Mutating a nanobody against a regulator of ribonuclease activity B domain-containing protein

The target is a regulator of ribonuclease activity B domain-containing protein from Acidobacteriota, possibly a single domain of it.

Target sequence: MAEKKTLEDIISGHEARNASLRRVFLEKKVDLTEPRKIECHFWTWSPKDAAQLAESLKGRGFEILTQHPAAAAGDPARWNLEAAVRQSIELTMRPEFTDELVRLADSHGGLYDGWGTSV

Starting nanobody, numbered sequentially along the chain: QVQLQESGGGLVQAGGSLRLSCTASGRTSSINAMGWFRQAPGKEREFVATVILSVGLTDYADSVKGRFTISRDNAKNTVYLQMNSLKPEDTAVYYCAATRSLSGRTGGYADYWGQGTQVTVSS

Co-folded model of the target and the binder:
């Protein structure tokens, strides 16, 4: 099937992944409530869209870490954007945070590709 | 930059097994997940398996669940894909992939890719 994923499918995928991560973090006794540097990852398909998304993220308190072209050989050109915020894993996994970032990225023609942190 | 090197591909009869390896080098401290995708001739690249390096959380495509196992050796910056009960339909070029995100399989995009290793399963 060549149909593009809907925003609801994308959000649901992130929520399922976050639920799995939550369970494993609890099993491994990771503190979900302490503030830490959360790195959020985005893709766009033009440098203009990446720059506009970066400005929107700054307006929401994110620090922009990287913004550069990143495509595998043979793939369409794309830009990686990485932005950081200091907050708990618990807040990062809330549906509201996921929903906001998925929709923000989409409004700039991009894709929210999840988050990372040191644990 | 991160470089990924696959090994372990080859020709095997249906029902057989292979073990793929992928070793990351370079700035590996930024990698949160590693995994495998595959591409058969004339088909789109598809997700196979992934593991979150810090906590060991794994995920698999439905088509390989129960037959393939991904594992990690963090000391060697290496992940393995143990492929059992191989079928002709598993024939593809297998690509190692690495992401900086913990959820890094969205839309088939990854930050880093290997060159691929051919797996051929004969009937």
């Amino acid at each position: 099937m060549a149909e593009k994923k809907t925003l609801e499918d994308i959000i649901s995928g992130h929520e399922a992944r976050n639920a799995s991560l939550r369970r494993v973090f609890l099993e491994k006794k990771v503190d979900l409530t302490e503030p830490r540097k959360i790195e959020c990852h985005f893709w766009t398909w033009s440098p203009k869209d990446a720059a506009q998304l970066a400005e929107s993220l700054k307006g929401r308190g994110f620090e922009i870490l990287t913004q550069h072209p990143a495509a595998a050989a043979g793939d369409p050109a794309r830009w990686n954007l990485e932005a950081a915020v200091r907050q708990s894993i618990e807040l990062t996994m809330r549906p509201e945070f996921t929903d906001e970032l998925v929709r923000l990225a989409d409004s700039h023609g991009g894709l929210y590709d999840g988050w990372g942190t040191s644990v | 930059q991160v470089q990924l090197q696959e090994s372990g591909g080859g020709l095997v009869q249906a029902g057989g097994s292979l073990r793929l390896s992928c070793t990351a080098s370079g700035r590996t401290s930024s990698i949160n997940a590693m995994g495998w995708f595959r591409q058969a001739p004339g088909k789109e690249r598809e997700f196979v398996a992934t593991v979150i390096l810090s906590v060991g959380l794994t995920d698999y495509a439905d088509s390989v669940k129960g037959r393939f196992t991904i594992s990690r050796d963090n000391a060697k910056n290496t992940v393995y894909l143990q492929m059992n009960s191989l079928k002709p339909e598993d024939t593809a070029v297998y690509y190692c992939a690495a992401t900086r995100s913990l959820s890094g399989r969205t839309g088939g995009y990854a930050d880093y890719w290997g060159q691929g290793t051919q797996v051929t399963v004969s009937s």

All structures and binding effects here are computed, and none is an experimental measurement.

The first variant carries L102S and S103K in the nanobody's CDR3. The predicted effect is strongly negative. In the starting sequence, Leu102 rests against target Trp115 and Gly116 and forms a backbone-to-backbone hydrogen bond with Trp115, while Ser103 only grazes the target. The variant cannot be placed reliably on the target. Losing the nonpolar leucine is a plausible cause, though the lysine may contribute.

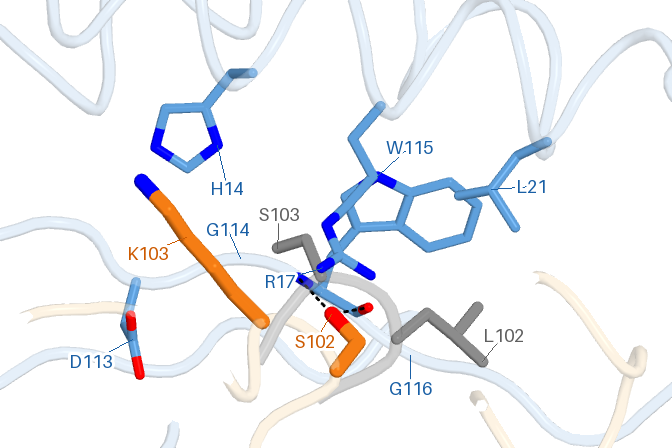
L102S and S103K near target Arg17, Trp115 and Gly116, with old side chains in gray, new ones in orange and target residues in blue. The close-ups each come from a single predicted structure, whose polar contacts are dashed; the text goes by what most predictions agree on, which may be fewer bonds.

Pairing I52Y in CDR2 with L102G gives a large predicted loss. Binder Ile52 originally lies against Leu21 on a target helix. Tyrosine adds bulk there while glycine removes the side chain that meets target Trp115, and no dependable model of the complex emerges.

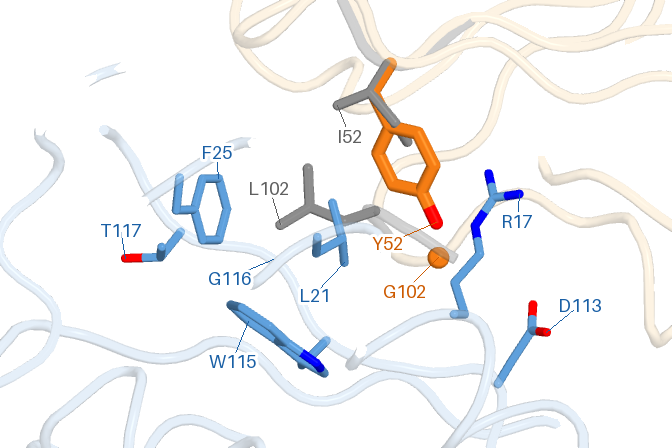
I52Y and L102G overlaid on the parent's binding position, with target Leu21, Phe25 and Trp115.

With I52P and the CDR3 mutation T106P, computed binding is essentially unchanged, and the starting design remains the parent sequence. Neither proline keeps a consistent target contact. The nanobody shifts, losing contacts that include its Asp59 salt bridge to target Arg17, while its Arg45 settles against target Ala73. This suggests that Ile52's packing is dispensable.

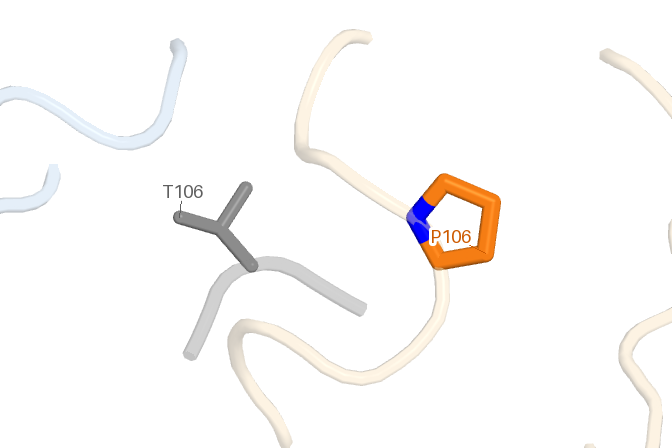
T106P with the parent overlaid on the variant's binding position, and no target residue near enough to draw.

L102G on its own sends computed binding sharply down. The leucine's packing against target Trp115 and Gly116 gives way to an uncertain placement. Since glycine could still form the backbone hydrogen bond, the side chain seems to matter, by burying nonpolar surface or by restraining the loop.

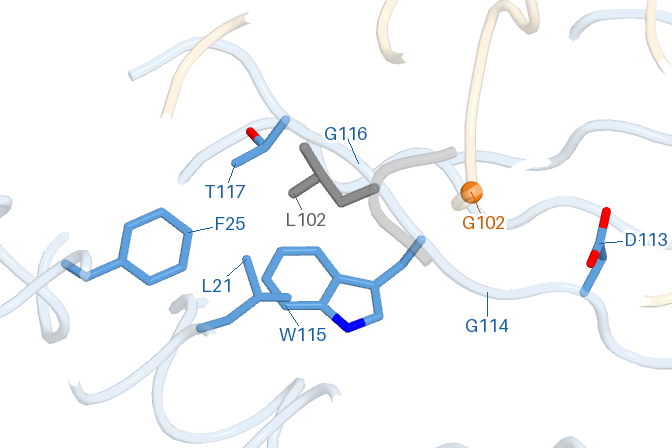
L102G with target Leu21, Phe25, Trp115 and Gly116.

For I52E with R100K in CDR3, the predicted effect is negative. Binder Arg100 forms a salt bridge with target Glu82, a hydrogen bond to Asn80 and a backbone hydrogen bond to His41. Lysine keeps the charge but lacks arginine's broad hydrogen-bonding group, and glutamate brings a charge to a position facing target Leu21. Either could be responsible, and the variant's contacts are unresolved.

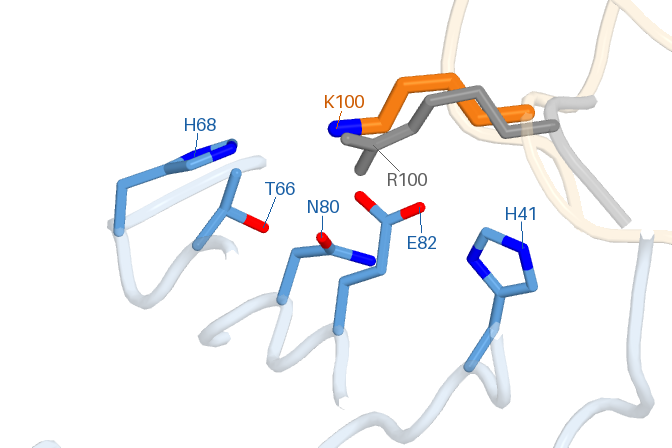
R100K overlaid on the parent's binding position, with target His41, Asn80 and Glu82.

The single mutation R100Y produces a large predicted loss. No well-defined complex is found. Tyrosine cannot replace the salt bridge to target Glu82, so this polar patch probably needs a positive charge more than an aromatic ring.

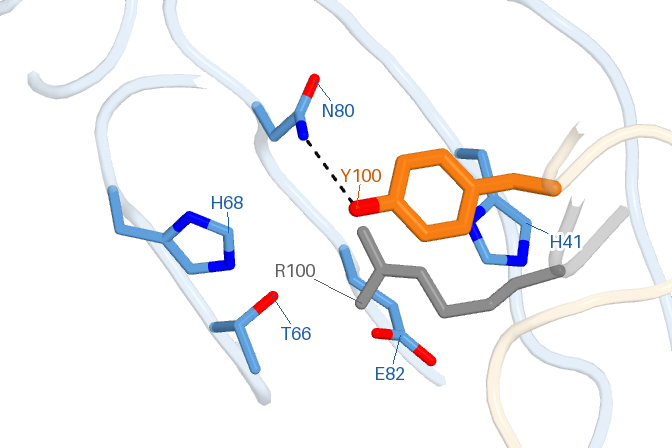
R100Y beside target His41, Asn80 and Glu82.

Computed binding goes down with S101E in CDR3. Binder Ser101 touches target His41 and hydrogen bonds to the backbone of Asp113. The variant's placement is uncertain, but a longer, negative side chain is likely a poor fit so near an aspartate.

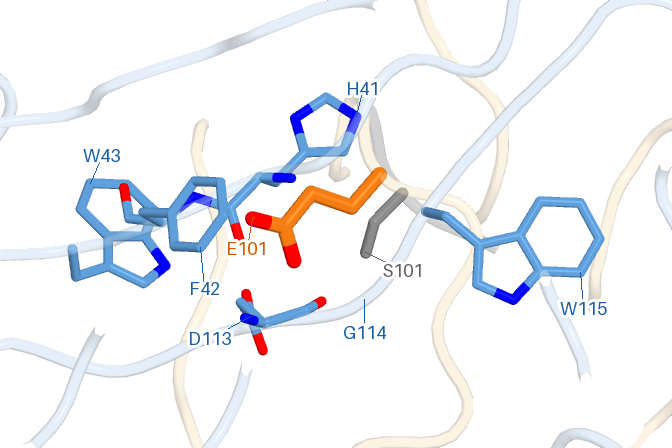
S101E overlaid on the parent's binding position, with target His41, Asp113 and Trp115.

Combining L102H and Y109K leads to a predicted loss. Binder Tyr109, also in CDR3, normally nestles against target Trp43, Trp45, Arg78 and Leu111. Lysine removes the ring and would put a positive charge near that arginine, while histidine makes position 102 more polar. With both changed and no trustworthy structure, their effects cannot be separated.

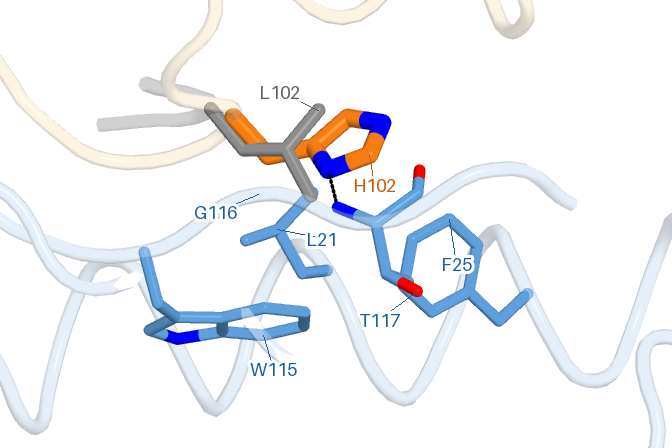
L102H with target Leu21, Phe25 and Trp115.

S101P together with L102F yields a predicted gain, and this variant becomes the parent sequence. Pro101 gives up serine's hydrogen bond but extends its packing from target His41 to Gly114 and Trp115. Phe102 retains leucine's contacts, including the backbone hydrogen bond, and also reaches target Leu21, Phe25 and Thr117. Elsewhere, binder Arg100 and Asp111 lose their hydrogen bonds to target Asn80, and Asp111 comes near the like-charged Glu82. Broader nonpolar packing appears to outweigh these costs, though the credit belongs to the pair.

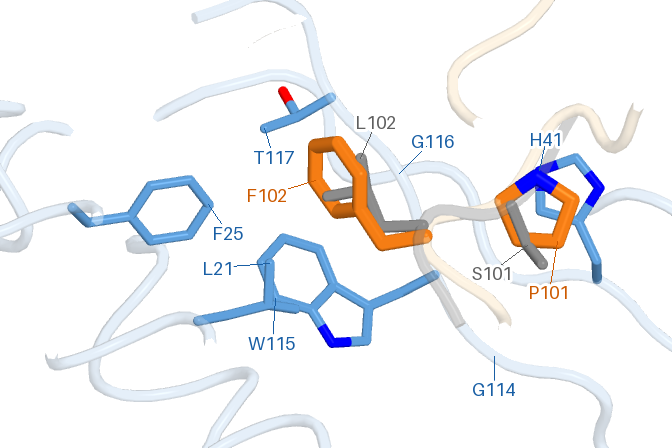
S101P and L102F among target Leu21, Phe25, His41 and Trp115.

On this parent, L57S in CDR2 with D111I in CDR3 has a strongly negative predicted effect. Binder Leu57 covers Ser20, Leu21 and Val24 on the target helix, a surface that serine is probably too small and polar to cover. Isoleucine would remove the like-charge pairing with target Glu82 but may carry its own cost. The variant has no reliable binding position.

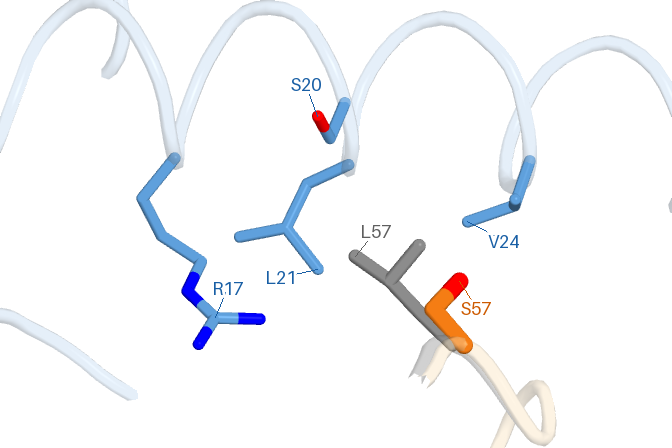
L57S overlaid on the parent's binding position, with target Ser20, Leu21 and Val24.

With S54I in CDR2, computed binding drops steeply. Binder Ser54 only brushes target Val119, and the isoleucine variant cannot be positioned with confidence. So light a contact does not explain the size of the effect.

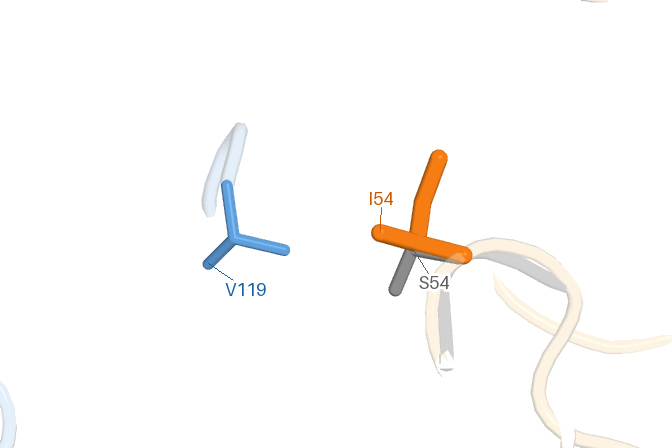
S54I overlaid on the parent's binding position, near target Val119.

The next variant has S30K in CDR1 and G108R in CDR3. Computed binding goes up, and both mutations enter the parent sequence. Neither original residue contacts the target consistently. Lys30 now forms a salt bridge with target Glu39, while Arg108 finds no lasting partner. The new charge pair is the likelier explanation, although neither mutation is tested alone.

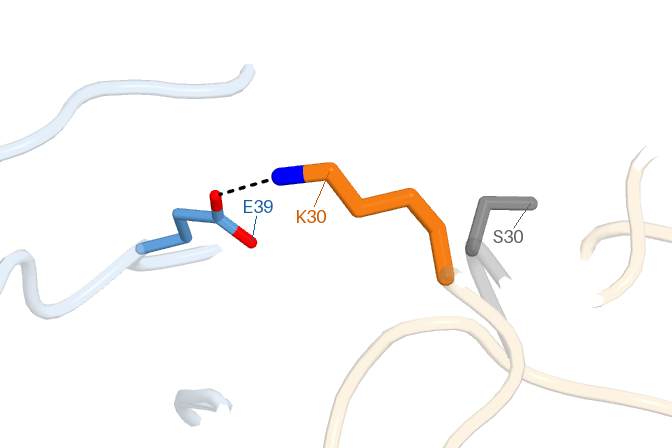
S30K and target Glu39.

V55L in CDR2 and G104P in CDR3 bring a large predicted loss. Leu55 meets target Val24, Phe25 and Lys28 just as valine does, and position 104 stays in marginal contact with target Arg17. The contacts therefore offer no explanation. Crowding by leucine or backbone strain from proline is possible.

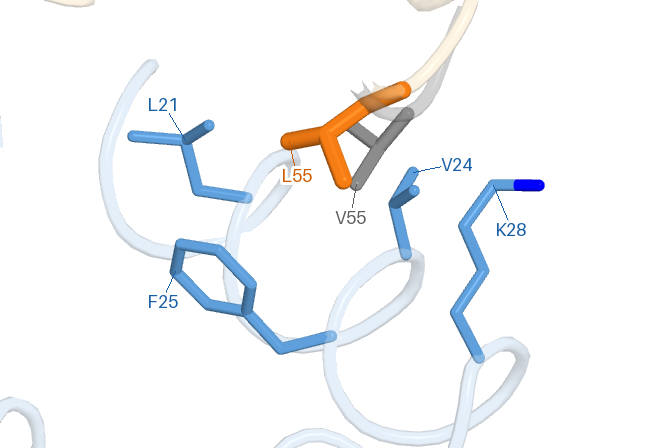
V55L with target Leu21, Val24, Phe25 and Lys28.

When G104P is paired with P101N instead, the predicted effect is negative. Asn101 hydrogen bonds to target Asp113 and its backbone but loses proline's packing on Gly114. Binder Arg45 also loses a hydrogen bond to target Ala73, and Arg100 its packing against target His41. The added polar contacts evidently do not compensate. G104P is common to this variant and the previous one, which makes it a suspect without isolating it.

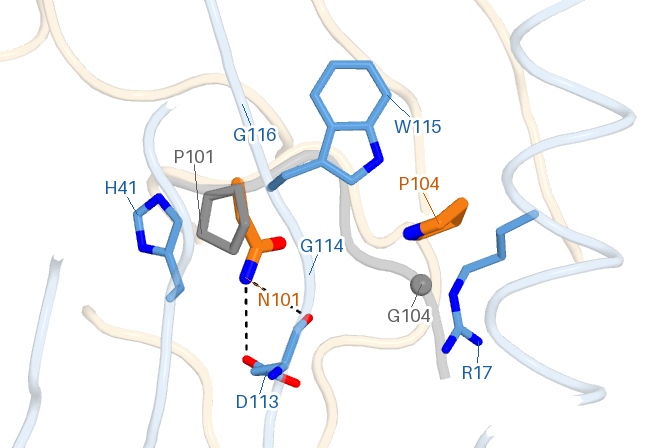
P101N and G104P with target Arg17, His41, Asp113 and Trp115.

N32K in CDR1 has a positive predicted effect and is kept. Where Asn32 only skims target Gly116 and Thr117, Lys32 lies against Thr117 and forms a salt bridge with Glu39. Its length and charge seem well suited to reaching that acidic residue. In this structure binder Lys30 pairs with target Glu82, Phe102 extends to target Val119, and Arg100 and Asp111 regain their hydrogen bonds to target Asn80.

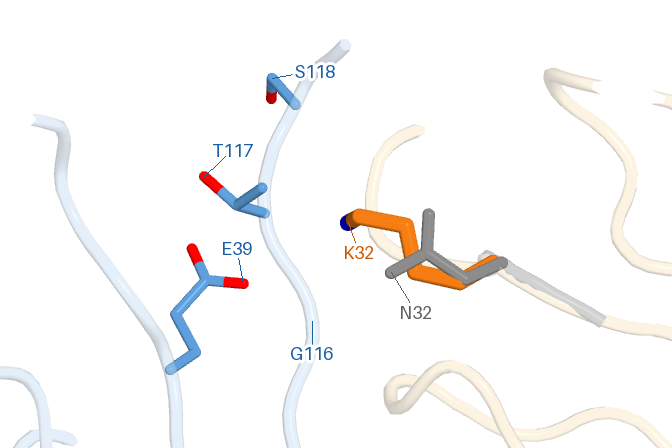
N32K near target Glu39, Gly116 and Thr117.

The best design overall carries S30K, N32K, S101P, L102F and G108R. It shows a large predicted gain over the start, with a confidently modelled interface.

Final sequence: QVQLQESGGGLVQAGGSLRLSCTASGRTSKIKAMGWFRQAPGKEREFVATVILSVGLTDYADSVKGRFTISRDNAKNTVYLQMNSLKPEDTAVYYCAATRPFSGRTGRYADYWGQGTQVTVSS

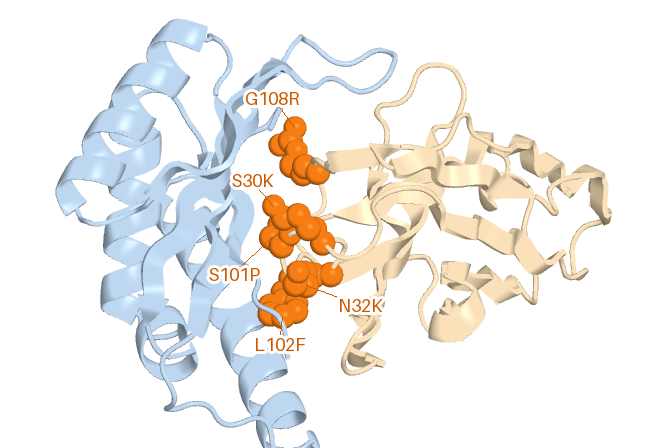
The final complex, with the target in pale blue, the nanobody in pale orange and side chains that differ from the start as orange spheres.

The predictions favor a binder with a nonpolar center. A large hydrophobic side chain at binder position 102, best seen as phenylalanine beside Pro101, spans target Leu21, Phe25 and Trp115 while its backbone bonds to Trp115. Aliphatic Val55 and Leu57 cover the target helix, and aromatic Tyr109 meets target Trp43 and Trp45. Around this center, the predictions favor long, positive side chains facing target acids: Lys32 at Glu39, Arg100 and Lys30 at Glu82, and framework Arg45 at Asp75.

They disfavor removing the side chain at binder position 102, or placing tyrosine at 100, glutamate at 101 or isoleucine at 54. Evidence from paired mutations, which is less certain, also argues for keeping Val55, Leu57, Gly104, Tyr109 and Asp111.